Side-chain substitutions in a minibinder against a DinB family protein

The binder covered a largely hydrophobic stretch of a DinB family protein from Gemmatimonadota, where helices lined with aromatic and aliphatic side chains were bordered by proline-containing loops. All structures and changes in binding described here were computed, and none was checked by experiment.

Target sequence: MYTLPKDPRVTVIARELARVMAEYDAILDALPASAIDAAPEGQWSPVQIIWHLSKVQHWVMRGIEQGAAALPRMATIPPGPSSDRLLESIDRYPIRDRSRKVEAPEGIRPPRGLDLAGERARWKEGRAELLTLLERLGMQLTIVKATHPMFGPLDGWQFALFVARHEERHLDQLRELLASRG

Starting binder, 64 residues: SSKLLDKFKKHFLSFLGVYLQIMESGVKDKDDQVKIMQKELKAQGIDVTKEEGKEAVALLNFIF

Predicted structure:
């Protein structure tokens, strides 16, 4: 078979990712040059937030690739979650809850002097790679697990959705930063 | 540590998955979170020391 029908769950994830990116694009397109790399002490600037989104997206994508590469060649794939309940599977985790304190470990702070156009391009290139991977894997995402295909509480669908919810968490952060006016 | 960073990058989804379980459980005590991290990662074949577990929880808190 040359191509398989697109899994509707991939469509759900792609739609969530596109919605979040569009919200960022609207904010970033309107951002004055003076605000690109500006933040109060101890907070990230808008461009540093985008840098961080790219990093986490890449790590999740690499993890899904690794899990998929470890799958048995002739694996039987159970039905998995329905597209209607896919978001529930990730929303049980309080990913957007920013009430927890965040202390930056040494060595992973975003760099200074980042170029916004460059960081947006990197983020969008990573998005295209992620979506291509999800389309290629399709229903196999049901049995993609963290370290071993048969173990772990989350599957590839949930890990992909984590990318969207994590970006929404930082969208809330970005909106708060800009609303505070420096 | 550099040893934790290598394990973290190699097993990112395992660390992330366990961290999400900790968040869902509501466990707030840092020492208990580290014990859960060590136990669950060991069940997946990933050994981390107590100090590495502390670093992992801190790193994941930062990512969020």
């Amino acid at each position: 078979m040359y191509t398989l029908p697109k899994d509707p769950r991939v469509t759900v994830i792609a739609r969530e990712l596109a919605r979040v990116m569009a919200e960022y694009d609207a904010i970033l397109d309107a951002l004055p040059a003076s605000a690109i790399d500006a933040a109060p002490e101890g907070q990230w600037s808008p461009v540093q937030i985008i840098w961080h989104l790219s990093k986490v997206q890449h790590w999740v994508m690499r993890g899904i690739e690794q899990g998929a590469a470890a799958l048995p060649r002739m694996a039987t794939i159970p039905p998995g979650p329905s597209s209607d309940r896919l978001l529930e599977s990730i929303d049980r985790y309080p990913i957007r809850d920013r009430s927890r304190k965040v202390e930056a470990p040494e060595g992973i702070r975003p760099p200074r002097g980042l170029d916004l156009a460059g960081e947006r391009a990197r983020w969008k290139e990573g998005r295209a790679e992620l979506l291509t991977l999800l389309e290629r894997l399709g229903m196999q995402l049901t049995i993609v697990k963290a370290t071993h295909p048969m173990f772990g509480p989350l599957d590839g669908w949930q890990f992909a959705l984590f990318v969207a919810r994590h970006e929404e968490r930082h969208l809330d952060q970005l909106r708060e930063l800009l609303a505070s006016r420096g | 540590s550099s040893k934790l960073l290598d394990k973290f990058k190699k097993h990112f989804l395992s660390f992330l998955g366990v961290y999400l379980q900790i968040m869902e459980s509501g466990v707030k005590d840092k020492d208990d979170q580290v014990k859960i991290m060590q136990k669950e990662l060991k069940a997946q074949g990933i050994d981390v020391t107590k100090e590495e577990g502390k670093e992992a929880v801190a790193l994941l808190n930062f990512i969020f």

At the start, the binder's first helix laid F8, F12, L13, L16 and L20 across target residues including W59, V60, F159 and F162. The binder's last residues, F62, I63 and F64, reached target W44, H52, H166 and R169, among others. Each step was made on the baseline, the best design up to that point, and compared with it. Substitutions always refer to the binder.

1. K10->H, L20->M and Q21->I, all in the first helix, left predicted binding about the same. Methionine kept the leucine's contacts with target Y93, I95 and F162 and added L154. Position 21 still lay against target P153, position 10 still only grazed target Q66, and binder M23 lost target R100. The substitutions were not kept.

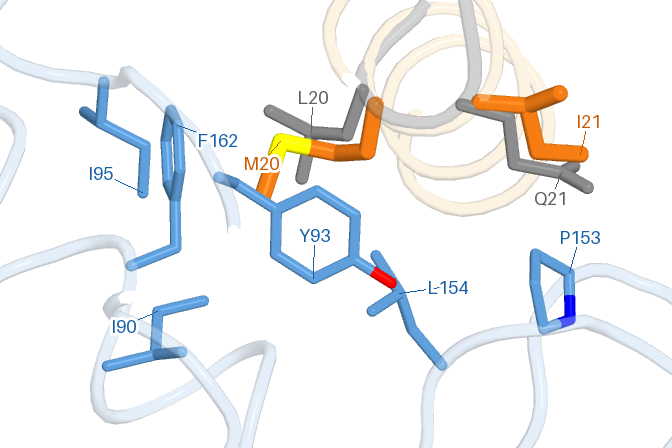
L20->M and Q21->I near target Y93, I95, P153 and F162, with old side chains gray, new ones orange and target residues blue. These views use one predicted model apiece and draw its polar contacts as dashes; some don't hold up in repeat predictions, and the text doesn't count them.

2. F8->N made no appreciable difference to predicted binding. The phenylalanine had rested against target W59, whereas the small, polar asparagine found no lasting partner, and binder M23 again lost target R100. This ring seemed dispensable, perhaps because binder F12 also covered W59. The baseline stayed.

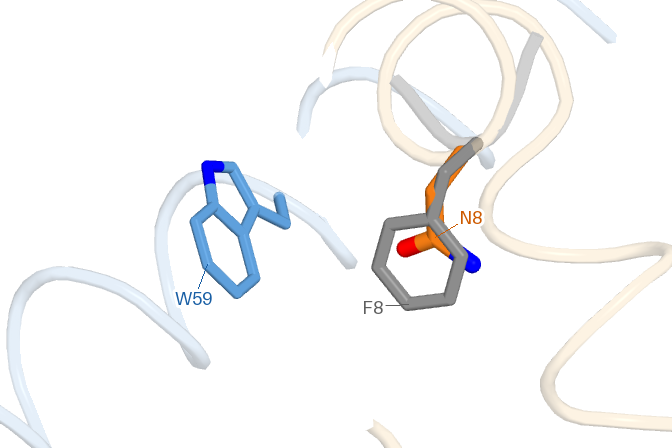
F8->N beside target W59.

3. L13->Y, M23->I and I63->V produced a large predicted loss. Binder L13 had nestled among target V60, G63, I64, A146 and F159, M23 had met target P94 and R100, and I63 had touched target V56 and W59. The variant could not be placed reliably. Tyrosine may have been too bulky for the leucine's site, but its effect was not isolated.

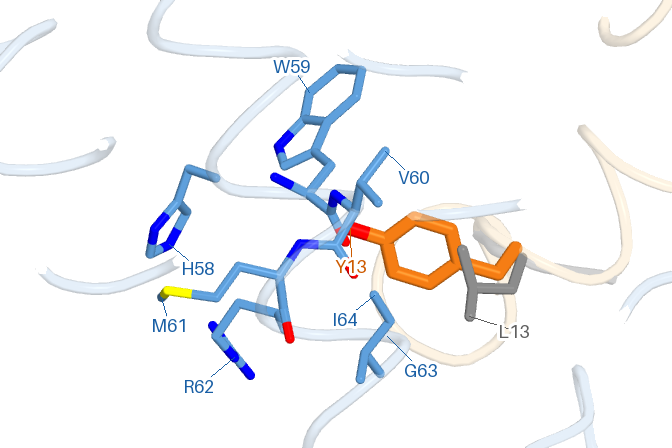
L13->Y laid onto the earlier pose, near target V60, G63 and I64.

4. With L13->Y, G17->V and M23->K, the predicted loss was large, and no trustworthy binding mode emerged. Besides repeating the tyrosine, this added a branched side chain where glycine had skimmed target L154 and F159, and put a positive charge near target R100. Crowding or repulsion could have contributed.

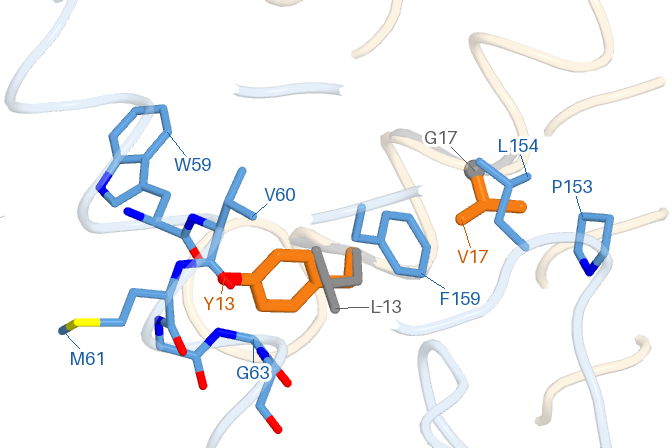
L13->Y and G17->V laid onto the earlier pose, near target V60, I64, L154 and F159.

5. F8->Y, F12->M, L59->A and F64->N led to a large predicted loss. Binder F8 and F12 had covered target W59, terminal F64 had lain against target I95, F162 and R169, and L59 in the third helix had no consistent partner. The new complex was too uncertain to read, though losing hydrophobic bulk at both 12 and 64 was a plausible cause.

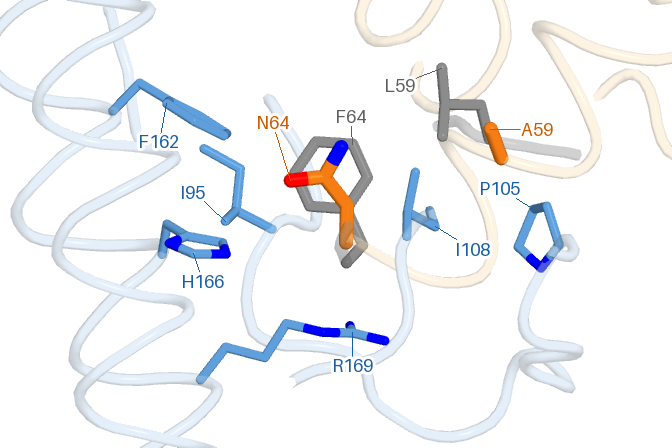
F64->N and L59->A laid onto the earlier pose, near target I95, P105, F162 and R169.

6. L13->F, S14->L and L16->I also gave a large predicted loss. They reshaped both leucines facing target F159 and removed the serine's hydrogen bond to target T147. The variant had no dependable placement, but since every new side chain was hydrophobic, greasiness alone appeared insufficient on this face.

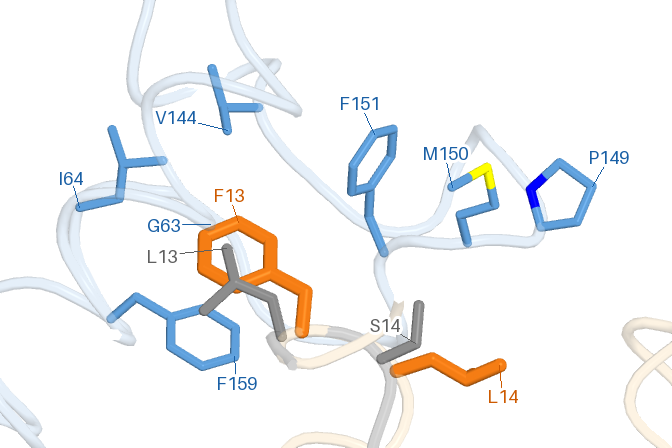
L13->F and S14->L near target G63, I64, M150 and F159.

7. Q21->A, M23->L, E24->A and F64->L brought a predicted gain and were carried forward. A21 touched target F151 in place of P153, L23 kept target P94 but not R100, and A24 kept target Y93 while giving up the salt bridge to R92. L64 lost target I95, retained F162 and R169, and added a backbone hydrogen bond to H170. Elsewhere, binder Q44 bonded to the backbone of target T147, while binder L13 and L20 lost target A146 and I95, respectively. Smaller side chains may have let the binder settle better, but no single one could be credited.

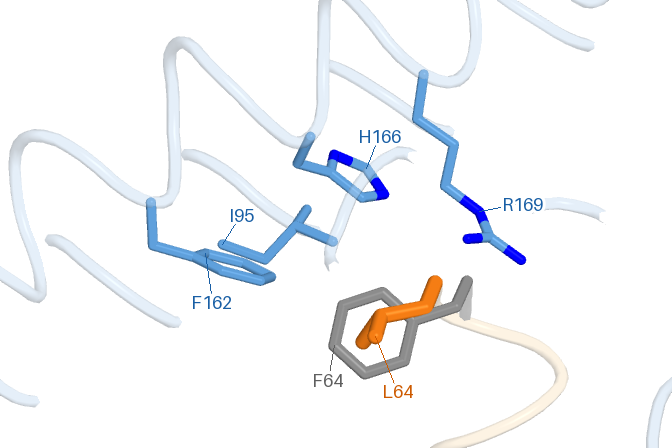
F64->L near target I95, F162, H166 and R169.

8. F62->G, in the third helix, yielded a predicted gain and entered the baseline. The ring's contacts with target W44, A104, P105 and I108 disappeared, as did binder Q44's bond to target T147. In exchange, the glycine backbone hydrogen-bonded to target K101, and binder N61 bonded to the backbone of target R100 and V102. Removing the ring probably gave the chain room and flexibility to approach that loop.

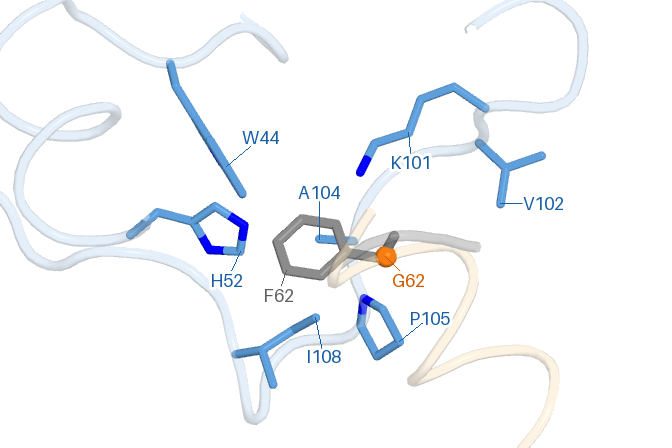
F62->G near target W44, K101, V102, P105 and I108.

9. Predicted binding held level with K10->E, G26->P and A58->F. The phenylalanine, in the third helix, reached target V102 and P105, where alanine had only brushed P105. Loop position 26 lost its faint contact with target R100, and position 10 stayed marginal to target Q66. The added contact brought no net benefit, and the set was dropped.

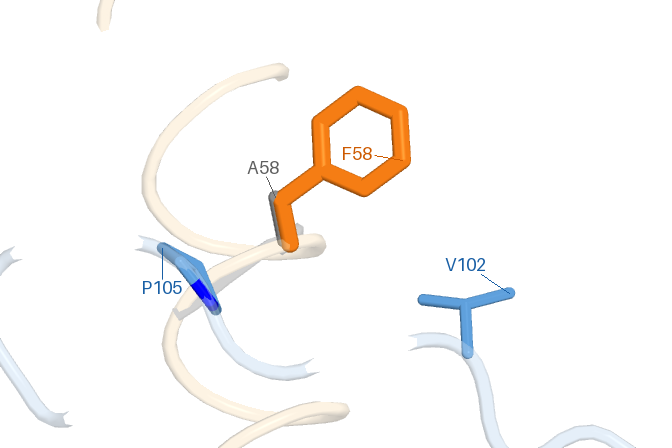
A58->F beside target V102 and P105.

10. L16->F alone caused a large predicted loss. Phenylalanine met the same target residues as leucine, F159 and F162, while binder L59 lost target P105. Those contacts hardly explained the size of the effect, although a rigid ring may have fitted poorly against the two target rings.

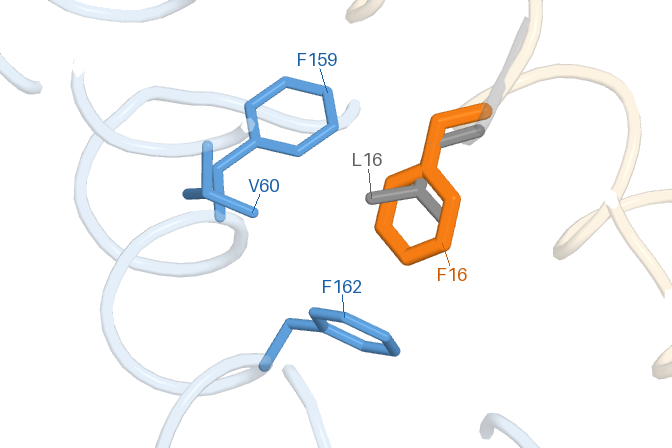
L16->F near target V60, F159 and F162.

11. E40->S, in the second helix, was roughly neutral for predicted binding and was not retained. Glutamate had hydrogen-bonded to target H148 and lain along M150 and F151, while the shorter serine touched only P149. The long acidic side chain therefore seemed to contribute little overall.

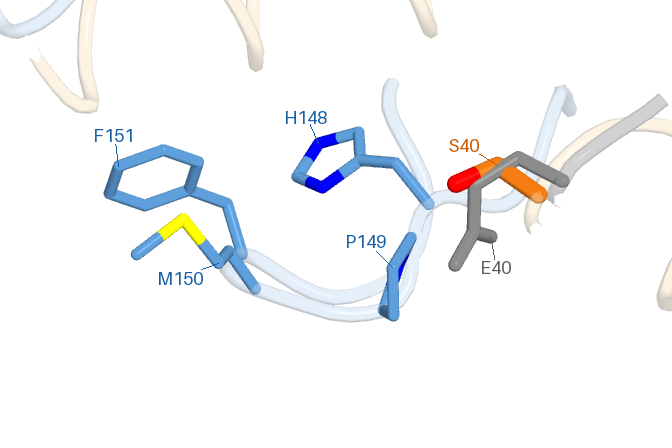
E40->S beside target H148, P149, M150 and F151.

12. K30->E, Q44->N and I63->V gave a predicted gain and formed the new baseline. In the second helix, N44 sat against target T147 and hydrogen-bonded to its backbone, where glutamine had only grazed H148. V63 kept its backbone bonds to target H52 and H166 and its contact with V56, but released W59 and I108. Binder K9 now leaned on target W59, and position 30 remained off the interface. The shorter amide may have suited the loop, though the credit could not be divided. Valine's presence here also suggested that it was not the main problem in step 3.

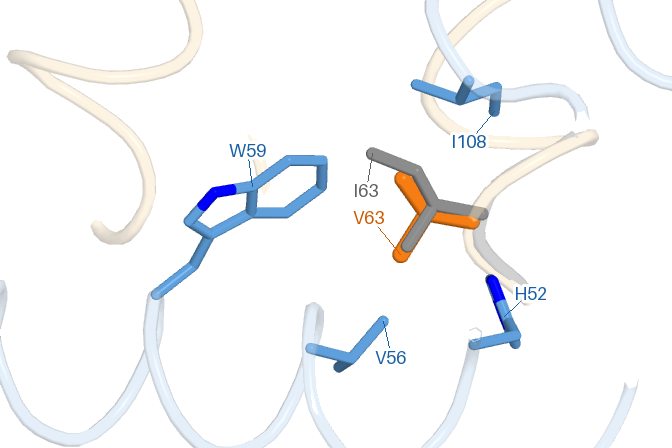
I63->V near target H52, V56, W59 and I108.

13. Restoring the original terminal residue with L64->F resulted in a large predicted loss. Leucine had touched target F162 and R169, with backbone bonds to R169 and H170, and the variant could not be positioned with any certainty. Phenylalanine had fitted in the starting design, so the intervening substitutions may have left less room for it.

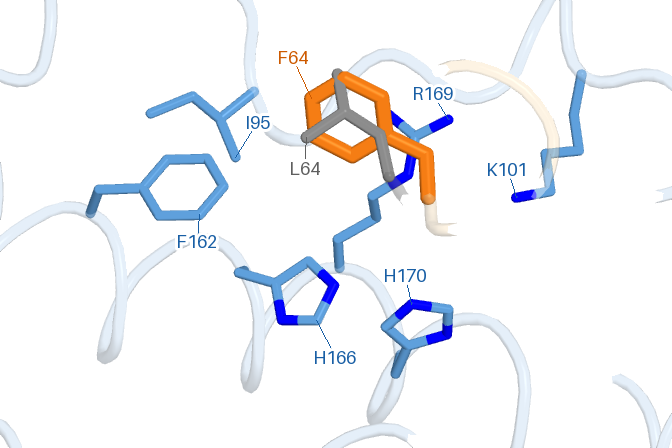
L64->F laid onto the earlier pose, near target F162, H166, R169 and H170.

14. For F12->W, the result was a large predicted loss. Tryptophan kept target W59 and V60 and even added a hydrogen bond to the W59 backbone. However, the binder moved, and its K9, L13 and L59 lost target W59, V60 and P105, respectively. The larger ring seemed to be accommodated at the expense of the surrounding fit.

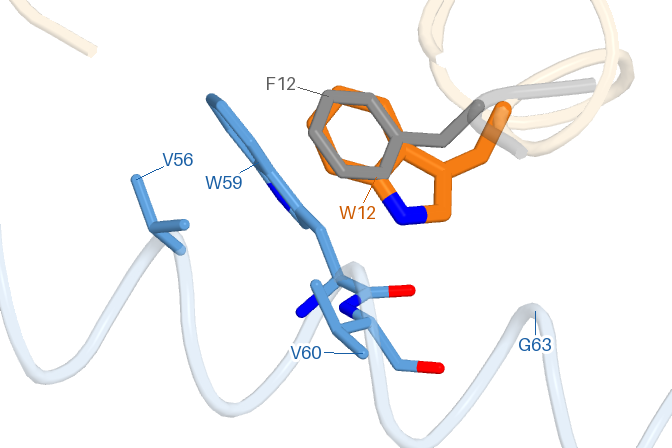
F12->W near target V56, W59, V60 and G63.

15. N61->K left predicted binding essentially unchanged and was set aside. Lysine simply rested against target V102, giving up the asparagine's hydrogen bonds to target R100, K101 and V102. Those bonds thus looked replaceable, and may not have been the main source of the gain in step 8.

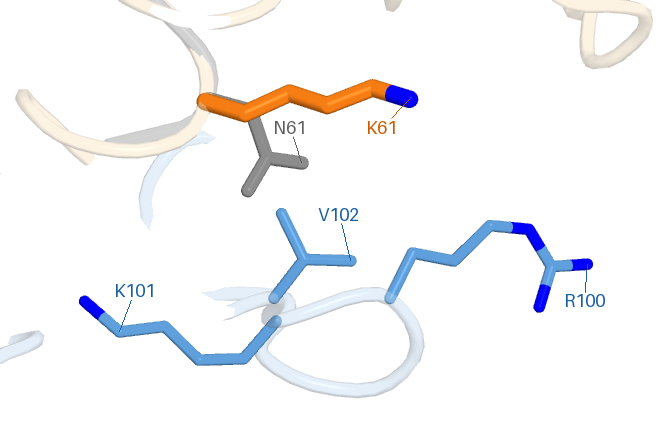
N61->K beside target R100, K101 and V102.

16. L13->E, I22->N, L23->G and A58->I came out as a large predicted loss, with no credible complex. Glutamate put a charge where leucine had met target V60, G63, I64 and F159, a likely penalty in such nonpolar surroundings. Glycine removed the side chain facing target P94 and could have weakened the helix. Positions 22 and 58 had only skimmed target F151 and P105.

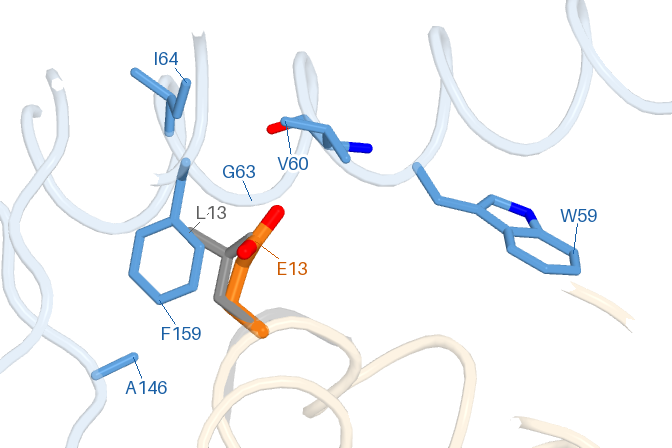
L13->E laid onto the earlier pose, near target V60, G63, I64 and F159.

17. L16->F, now on the newer baseline, again gave a large predicted loss. This time the binder could not be reliably placed at all, reinforcing the inference that target F159 and F162 accommodated leucine better than another ring.

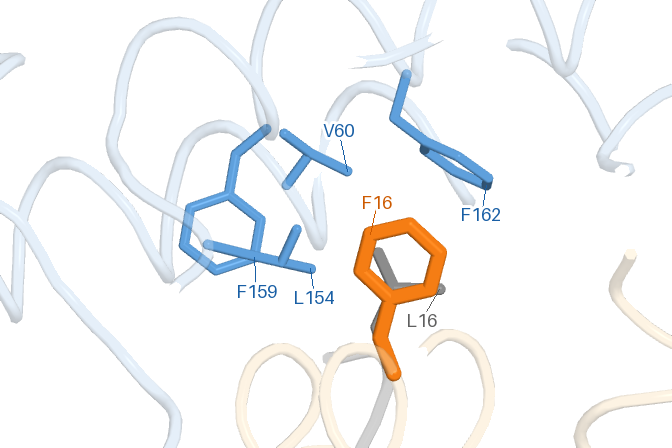
L16->F near target V60, L154, F159 and F162.

The best design was the one from step 12, a large predicted gain over the start with a confidently modeled interface. It carried Q21->A, M23->L, E24->A, K30->E, Q44->N, F62->G, I63->V and F64->L.

Final sequence: SSKLLDKFKKHFLSFLGVYLAILASGVKDEDDQVKIMQKELKANGIDVTKEEGKEAVALLNGVL

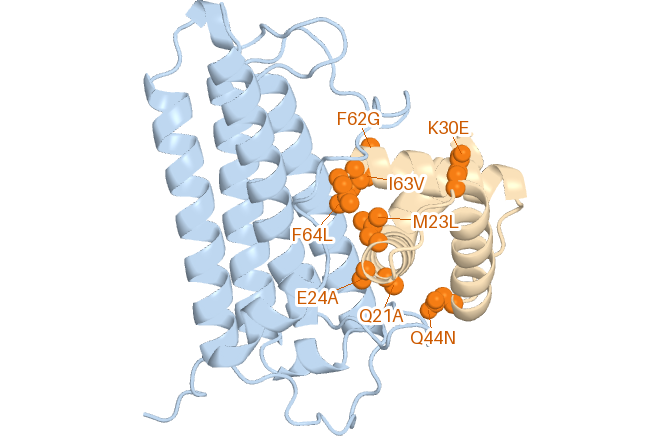
The final complex, with the target pale blue, the binder pale orange and side chains that differ from the start as orange spheres.

On this target, the predictions favored closely fitting hydrophobic side chains on the binder's first helix: phenylalanine at 12 against target W59 and V60, leucine at 16 against target F159 and F162, and leucine at 13 beside target V60, G63 and I64. Position 13 was never changed alone, but every variant with an aromatic or acidic residue there suffered a large predicted loss. At the binder's end, they favored glycine at 62 and leucine at 64, with valine at 63 as part of a group, and backbone hydrogen bonds to target H52, K101, H166, R169 and H170. Asparagine at 44, facing target T147, belonged to that same group, while binder positions 8, 40 and 61 tolerated the polar replacements tried. The main thing to avoid was extra aromatic bulk at binder positions 12, 16, 62 and, once the end had been trimmed, 64, even where it offered more contact.